Target, an endoribonuclease L-PSP/chorismate mutase-like protein from leotiomyceta: MSSLLYTIDPPGPNGQASETYHYSQSVTLPSGIIKVSGQGGWDSSHSFPSDMKSQIDLAFANVDRVLQSHGLRGWEDVYLWRSYAVGMDEAMQYLVPKIRERVPAHRPVWTALSVPRLGLEEMLIEIEVEAFAPPKRE

Starting minibinder: SEEAEALLAEVEALYEQVQAMSKQLLRESTDEDVRNMALVVSSAADNRLERARASDEIEDLQTQVYIKEIAIKRLKQIQKHLAALQ

Modelled complex:
Amino acid sequence: MSSLLYTIDPPGPNGQASETYHYSQSVTLPSGIIKVSGQGGWDSSHSFPSDMKSQIDLAFANVDRVLQSHGLRGWEDVYLWRSYAVGMDEAMQYLVPKIRERVPAHRPVWTALSVPRLGLEEMLIEIEVEAFAPPKRE
Amino acid sequence: SEEAEALLAEVEALYEQVQAMSKQLLRESTDEDVRNMALVVSSAADNRLERARASDEIEDLQTQVYIKEIAIKRLKQIQKHLAALQ
């Protein structure tokens, strides 16, 4: 028995990745929690810029796009995020200013990890989030 | 434009469907999870709707269609879950 709502939305790069690698982009729990699969720095053509800053910008935008396809505001509704970086020192230079710029009044809980390699060779950053979508009042 | 008017009409029809499906689930179930999920999906359908209505921009209206279509898909999943509980 499962009250879980899995989706490969939104279409485009996210949906294509889900079909290619056999996974969901997100799952919604009855509590209103949405867990989003890791978002990399891919652009609309499924390509990765070569530099860390550009990949971080895109990963942040991809998190927003997945959450917004579910009607959430985006990063404003994220309560927990995890960042996985190839090259932590460089990544940290951009991650902190990026989250501060995107949600200056909101400080979600965070874990930052350095990894030797991500799922695709060109990936420098992957961002995993959990968000809360409060139900309407009856 | 004629395209924007057609998209807005589609958005409004889909929104009405989302709200009707959510209300029906609330009538049919006392299960807290089913009720909460229906309300979550209904709330999601409201996101940026008033902005899209005011702007009348094709891209904004297309986004609203996608949000509603996703919402309807989710409400159908909730309906299947409710049927399995009964």
């Amino acid at each position: 028995m499962s009250s879980l709502l899995y989706t490969i939305d939104p279409p485009g790069p996210n949906g294509q990745a889900s079909e290619t690698y056999h996974y969901s982009q997100s799952v919604t729990l009855p509590s209103g929690i949405i867990k989003v699969s890791g978002q990399g720095g891919w652009d609309s053509s499924h390509s990765f810029p070569s530099d860390m800053k550009s990949q971080i910008d895109l990963a942040f935008a991809n998190v927003d796009r997945v959450l917004q396809s579910h009607g959430l505001r985006g990063w404003e509704d994220v309560y927990l995020w995890r960042s996985y970086a190839v090259g932590m020192d460089e990544a940290m230079q951009y991650l902190v200013p990026k989250i501060r710029e995107r949600v200056p009044a909101h400080r979600p809980v965070w874990t930052a990890l350095s990894v030797p390699r991500l799922g695709l060779e060109e990936m420098l950053i992957e961002i995993e989030v959990e968000a809360f979508a409060p139900p309407k009042r009856e | 434009s004629e395209e924007a008017e057609a998209l807005l009409a589609e958005v409004e029809a889909l929104y009405e469907q989302v709200q009707a499906m959510s209300k029906q689930l609330l009538r049919e179930s006392t299960d807290e999870d089913v009720r909460n999920m229906a309300l979550v999906v209904s709330s999601a359908a409201d996101n940026r709707l008033e902005r899209a209505r005011a702007s009348d921009e094709i891209e904004d209206l297309q986004t609203q269609v996608y949000i509603k279509e996703i919402a309807i898909k989710r409400l159908k999943q909730i309906q299947k879950h409710l049927a399995a509980l009964q």

All structures and effects on binding described here are computed predictions, not measurements.

## Variant 1: position 70

The predicted binding call for glutamine in place of Ile70, in the binder's third helix, was no change. Neither version settled convincingly on the target, so there were no reliable contacts to compare. The starting design remained the current lead.

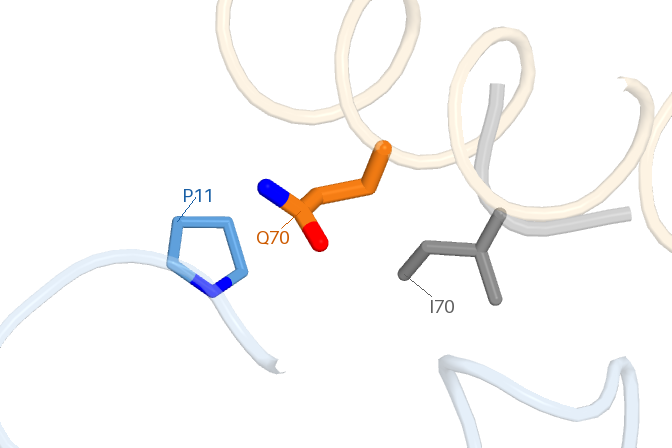
Glutamine (orange) in place of Ile70 (gray), with target Pro11 (blue) and the old binder overlaid on the new pose. These views use one predicted model apiece and draw its polar contacts as dashes; only those that persist from model to model count as bonds in the text.

## Variant 2: positions 35, 43 and 81

With asparagine in place of Arg35 and methionine in place of Ser43 in helix 2, plus glutamine in place of His81 in helix 3, the binder was predicted to do worse than the current lead. Its placement stayed uncertain, and no single substitution could be blamed.

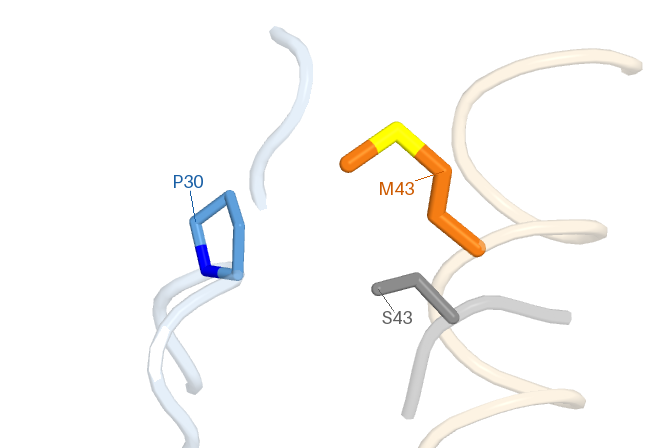
Methionine in place of Ser43, with target Pro30 and the old binder overlaid on the new pose.

## Variant 3: positions 35, 70 and 77

The modelled effect of isoleucine in place of Arg35, leucine in place of Ile70 and glutamate in place of Gln77 was roughly neutral. Contacts did emerge: Leu70 lay against the target's Asp9 and Ser69, Glu77 met its Leu5, and Ile35 grazed its Arg137. They brought no clear advantage, and the current lead stood.

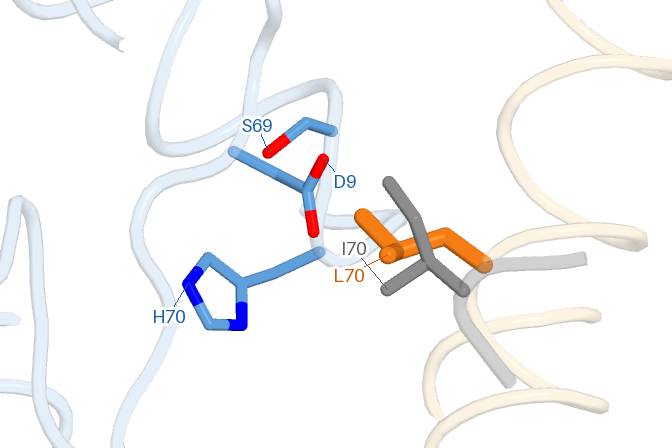
Leucine in place of Ile70, with target Asp9, Ser69 and His70.

## Variant 4: position 73

Aspartate in place of Lys73 was about neutral for predicted binding. Reversing this charge on helix 3 left the binder without a dependable pose, so the variant said little about the position and was not kept.

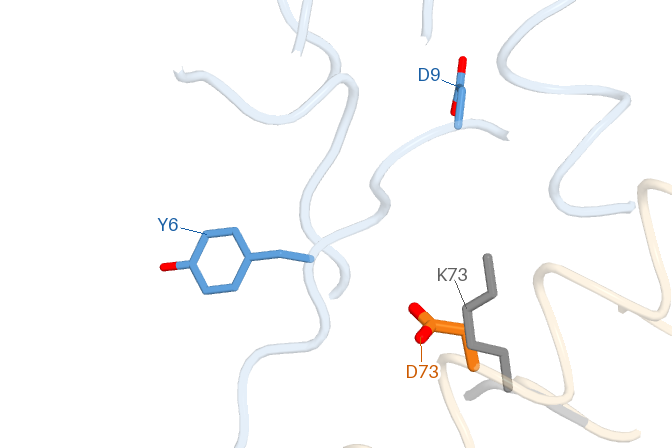
Aspartate in place of Lys73, with target Tyr6 and Asp9.

## Variant 5: position 43

For isoleucine in place of Ser43, the computed verdict was a loss. Methionine here had also been part of a losing variant, so this spot on helix 2 may prefer a small side chain, though no trustworthy pose supported that reading.

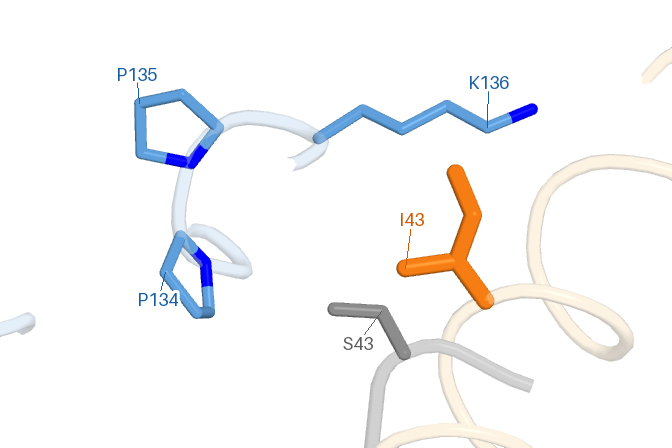
Isoleucine in place of Ser43, with target Pro134, Pro135 and Lys136.

## Variant 6: positions 37, 73 and 81

Phenylalanine in place of Met37, aspartate in place of Lys73 and methionine in place of His81 together came out worse than the current lead in the prediction. The docking remained unresolved. Since Asp73 alone had been neutral, suspicion fell on the other two substitutions, without separating them.

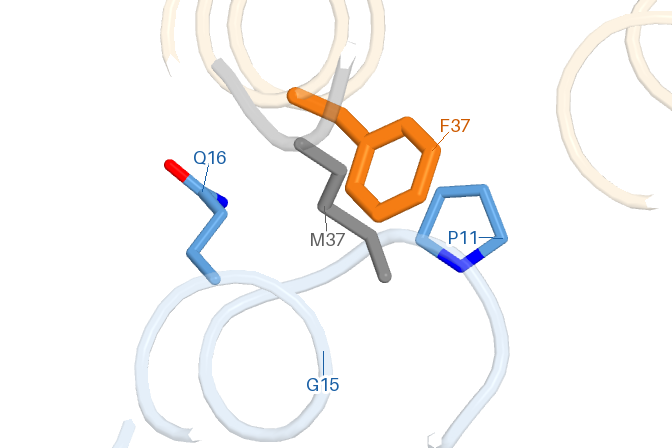
Phenylalanine in place of Met37, with target Pro11, Gly15 and Gln16 and the old binder overlaid on the new pose.

## Variant 7: position 70

The predicted effect of glutamate in place of Ile70 was favorable, and this variant became the current lead. The binder now had a definable pose, although Glu70 only brushed the target's Ser69, too little to explain the gain. Glutamine, similar in size but uncharged, had made no difference, which suggested that the negative charge mattered.

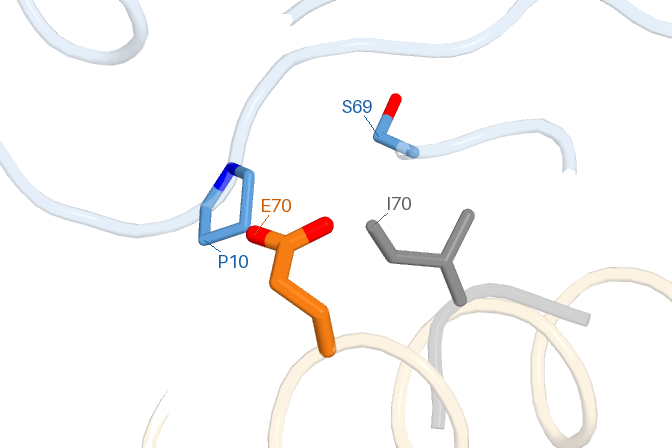
Glutamate in place of Ile70, with target Pro10 and Ser69 and the old binder overlaid on the new pose.

## Variant 8: position 51

Tyrosine in place of Arg51, on helix 2, was a loss for modelled binding. The arginine had lightly touched the target's Gln68, whereas the tyrosine found no lasting partner. The binder's Ser43 also lost its hydrogen bond to the backbone of target Pro134, and its Arg48 stopped packing against target His70. The ring may have shifted the way the whole helix sat.

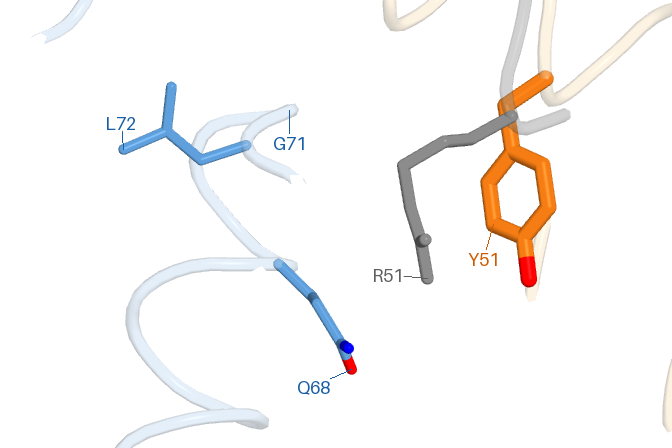
Tyrosine in place of Arg51, with target Gln68, Gly71 and Leu72.

## Variant 9: position 40

The prediction for isoleucine in place of Val40 was a loss of binding. The valine, on helix 2, had nestled against the target's Gly32 and Pro135, and with just one more carbon the pose became uncertain. A glycine lets a partner come very close to the backbone, so there was probably little room to spare.

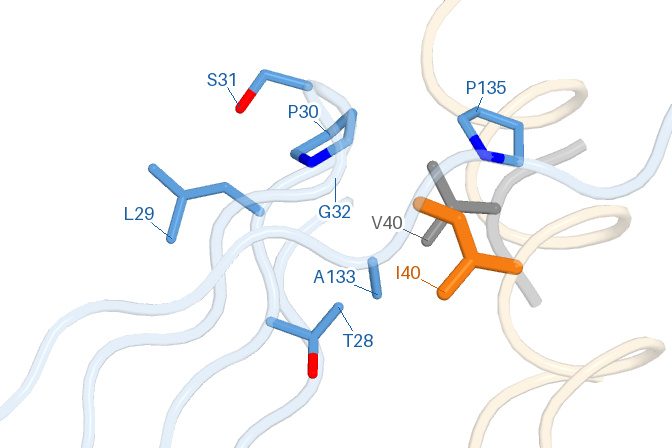
Isoleucine in place of Val40, with the target segment from Thr28 to Gly32, Ala133 and Pro135.

## Variant 10: position 40

Set against the current lead, leucine in place of Val40 was predicted to bind less well. Again the fit against target Gly32 and Pro135 gave way to an unreliable pose. Leucine and isoleucine are the same size but branch differently, so bulk seemed the likelier problem. Val40 stayed.

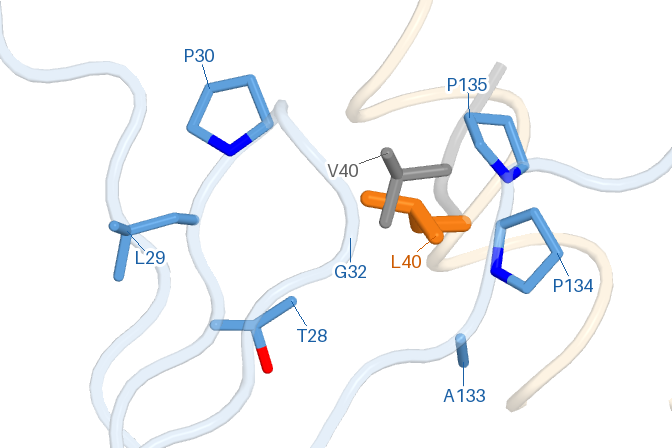
Leucine in place of Val40, with target residues including Pro30, Gly32 and Pro135.

## Variant 11: positions 42, 47 and 48

The computed effect of asparagine in place of Ser42, phenylalanine in place of Asn47 and glutamine in place of Arg48 was strongly detrimental. Ser42 had hydrogen-bonded to the target's Lys136, Asn47 had rested on its Gly71, and Arg48 had bonded to the backbone of its Ser69 and His70 and to the His70 side chain. With all three helix 2 residues altered, no credible pose survived, and the blame could not be divided.

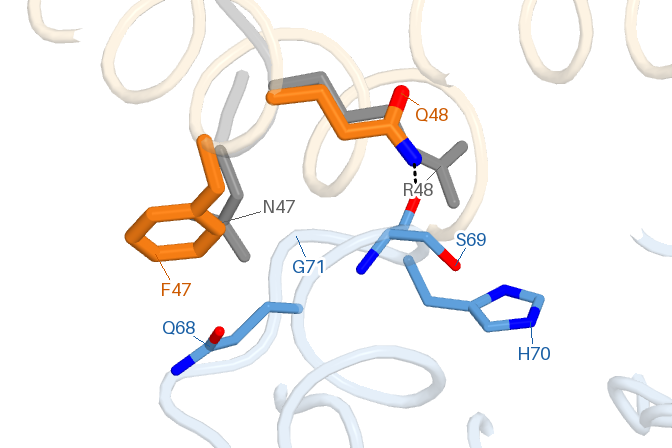
Glutamine in place of Arg48 and phenylalanine in place of Asn47, with target Gln68, Ser69, His70 and Gly71.

## Variant 12: position 48

Isoleucine in place of Arg48 was a large gain for predicted binding and became the current lead. It gave up the arginine's hydrogen bonds to target Ser69 and His70 and simply leaned on His70. On helix 3, the binder's Tyr66 now reached target Arg65, and its Arg74 packed against His70 too.

Exposed hydrogen bonds compete with water and can be worth less than they look. A compact hydrophobic side chain may have suited the histidine better while letting helix 3 draw closer.

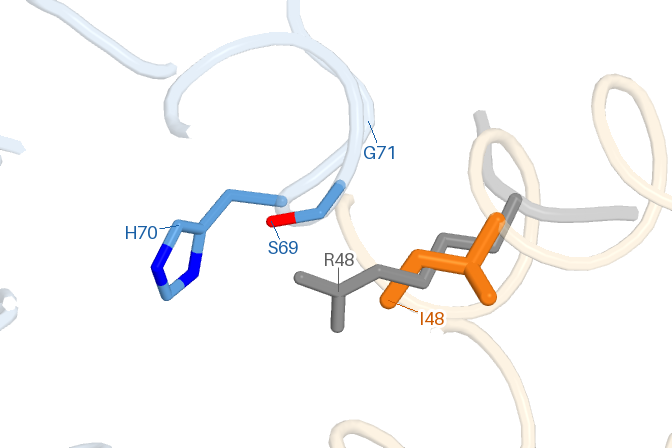
Isoleucine in place of Arg48, with target Ser69, His70 and Gly71.

## Variant 13: positions 41, 47 and 77

For methionine in place of Val41, leucine in place of Asn47 and isoleucine in place of Gln77, the predicted call was a heavy loss. Met41 built on the valine's faint contact with target Leu5 and reached Thr28, and the binder's Arg74 gained a hydrogen bond to target Thr7. But Leu47 could not make the asparagine's hydrogen bond to the backbone of target Gly71. Ile77 likewise lost the glutamine's bond to the backbone of target Ile8, moving from Thr7 to Leu5.

The binder's Tyr66 also parted from target Arg65, and its Glu70 from target Pro10 and Ser69. Removing the amides that anchored both helices was a plausible cause, though neither substitution was tested alone.

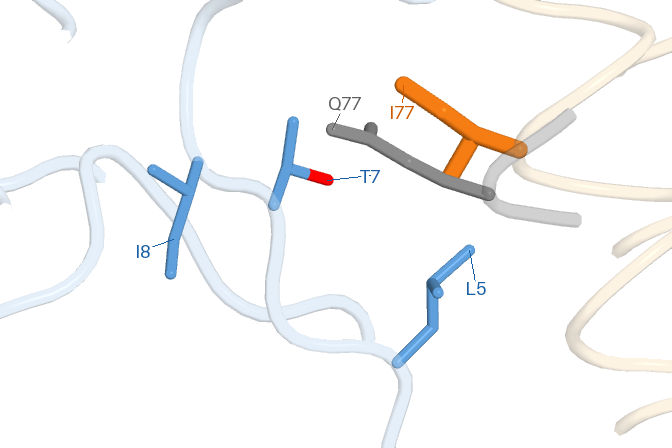
Isoleucine in place of Gln77, with target Leu5, Thr7 and Ile8.

## Variant 14: position 51

Tyrosine in place of Arg51, now alongside Ile48, was modelled as far worse than the current lead. The arginine had lain against the target's Gln68. The tyrosine went instead to its Gly71 and hydrogen-bonded to the backbone of its Leu72, while the binder's Tyr66 lost touch with target Arg65. The new bond apparently did not make up for the contacts surrendered on the target's helix.

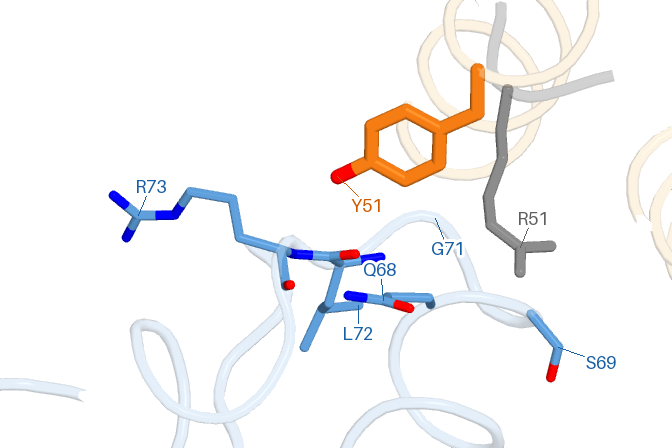
Tyrosine in place of Arg51, with target Gln68, Ser69, Gly71, Leu72 and Arg73.

## Variant 15: position 74

The effect of asparagine in place of Arg74 was predicted to be about neutral, and the current lead was retained. The arginine had formed a salt bridge with the target's Asp9, hydrogen-bonded to its Ile8 backbone and Ser69, and lain against Ser69 and His70. The asparagine bonded only to Ser69, through both backbone and side chain. Perhaps the wider network barely repaid the cost of immobilizing a long, charged residue.

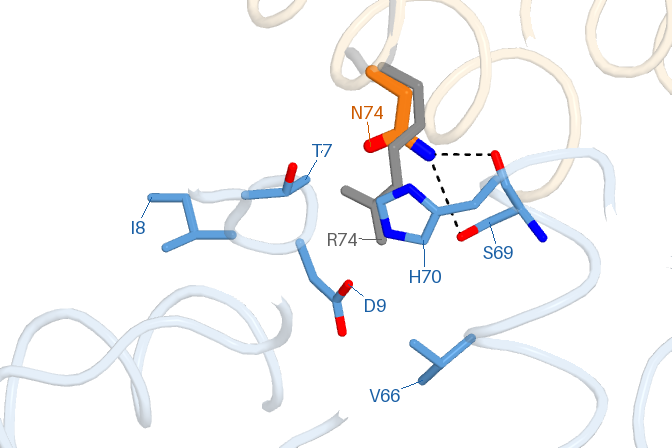
Asparagine in place of Arg74, with target residues including Ile8, Asp9, Ser69 and His70.

## Variant 16: position 51

Aspartate in place of Arg51 was a predicted loss for binding. The short side chain scarcely reached target Gln68. The binder's Tyr66 and Glu70 came away from target Arg65 and Ser69 respectively, and its Arg74 traded a hydrogen bond with the target's Ile8 backbone for one with the Ser69 backbone. Taken with the tyrosine results, this suggested that arginine's flexible reach to Gln68 helped seat both helices.

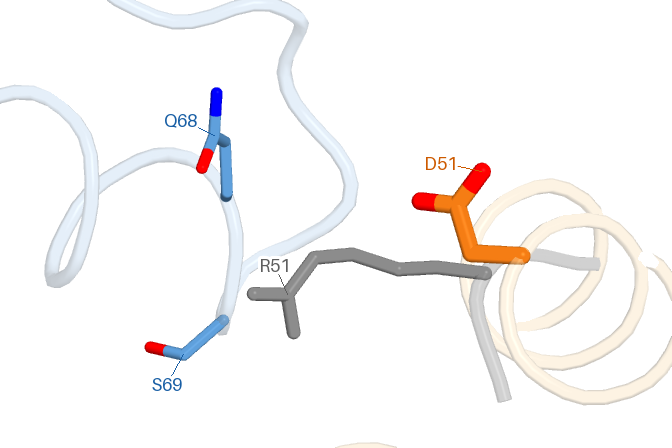
Aspartate in place of Arg51, with target Gln68 and Ser69.

## Variant 17: position 73

The modelled call for serine in place of Lys73 was a gain, and it became the current lead. The lysine had touched target Asp9 and Pro10. The serine kept only Pro10, which the binder's Glu70 no longer contacted. These losses do not explain an improvement, though a small, uncharged residue may sit more easily beside the proline. Aspartate had been neutral here, but in a binder with no settled pose.

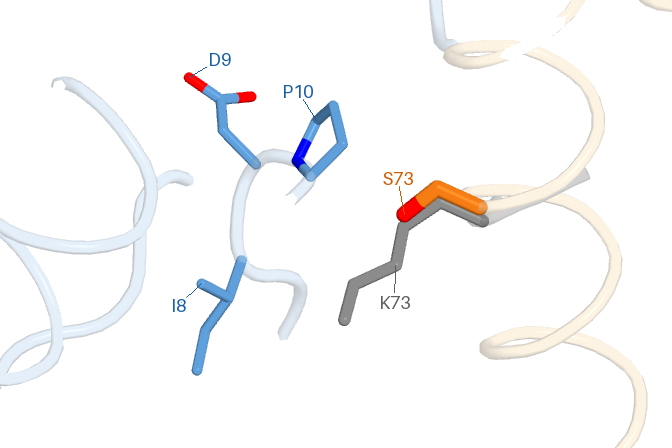
Serine in place of Lys73, with target Ile8, Asp9 and Pro10.

## Variant 18: positions 66, 72 and 74

With isoleucine in place of Tyr66, valine in place of Ile72 and asparagine in place of Arg74, all in helix 3, the binder was predicted to beat the current lead, and all three were kept. Tyr66 had leaned on and hydrogen-bonded to target Arg65, whereas Ile66 had no persistent target contact. Position 72 had none before or after.

Asn74 again exchanged the arginine's broad network, including the salt bridge to target Asp9, for hydrogen bonds to Ser69. It also removed a positive charge close to target Arg65, which may have relieved some repulsion. Asn74 alone had been neutral in an earlier lead, however, so the credit belonged to the combination.

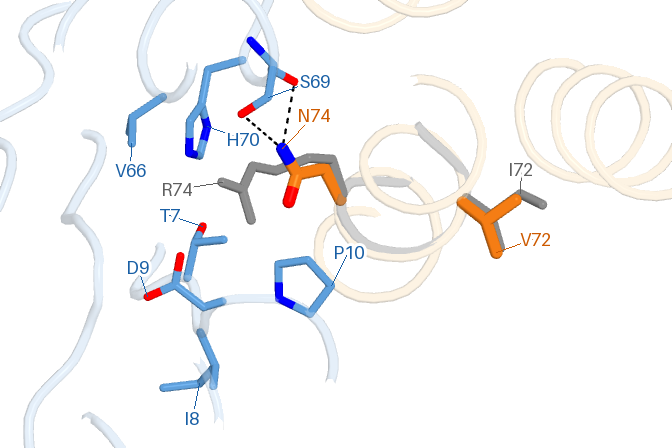
Asparagine in place of Arg74 and valine in place of Ile72, with target residues including Asp9, Pro10, Ser69 and His70.

## The final design

Variant 18 was the best overall, with a confidently modelled interface and far better predicted binding than the start. It carried six substitutions: Ile48, Ile66, Glu70, Val72, Ser73 and Asn74.

Final sequence: SEEAEALLAEVEALYEQVQAMSKQLLRESTDEDVRNMALVVSSAADNILERARASDEIEDLQTQVIIKEEAVSNLKQIQKHLAALQ

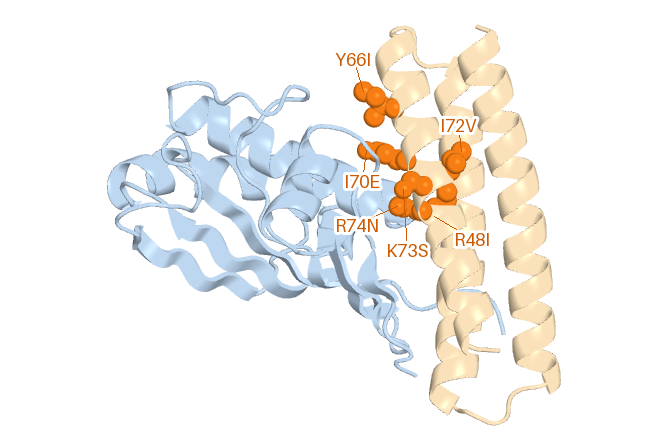
The whole final complex, with the target pale blue, the binder pale orange and side chains that differ from the start as orange spheres.

## What this target wants

Along binder helix 2, the predictions favor close packing by modest side chains: valine at 40 against target Gly32 and Pro135, serine at 43 beside Pro135, and above all isoleucine at 48 on His70. They also favor arginine at 51, reaching target Gln68. In the final model, the binder's Met37 covered the target's Leu4, Leu5 and Thr28 to Pro30, and its Asn47 bonded to the target's Gly71 backbone, though neither was varied alone.

Along helix 3, they favor mostly polar residues. Glutamate at 70 ended in a salt bridge with target Arg65, serine at 73 sat against Pro10, and asparagine at 74 bonded to Ser69, although arginine did about as well there in a direct comparison. The binder's Gln77 and His81 held the target backbone at Ile8 and Ser3 respectively.

The predictions argue against extra bulk at 40 or 43, against tyrosine or aspartate at 51 and, more tentatively, against hydrophobic replacements for the amides at 47 and 77. They give no reason to collect hydrogen bonds for their own sake, since the largest predicted gain came from giving some up.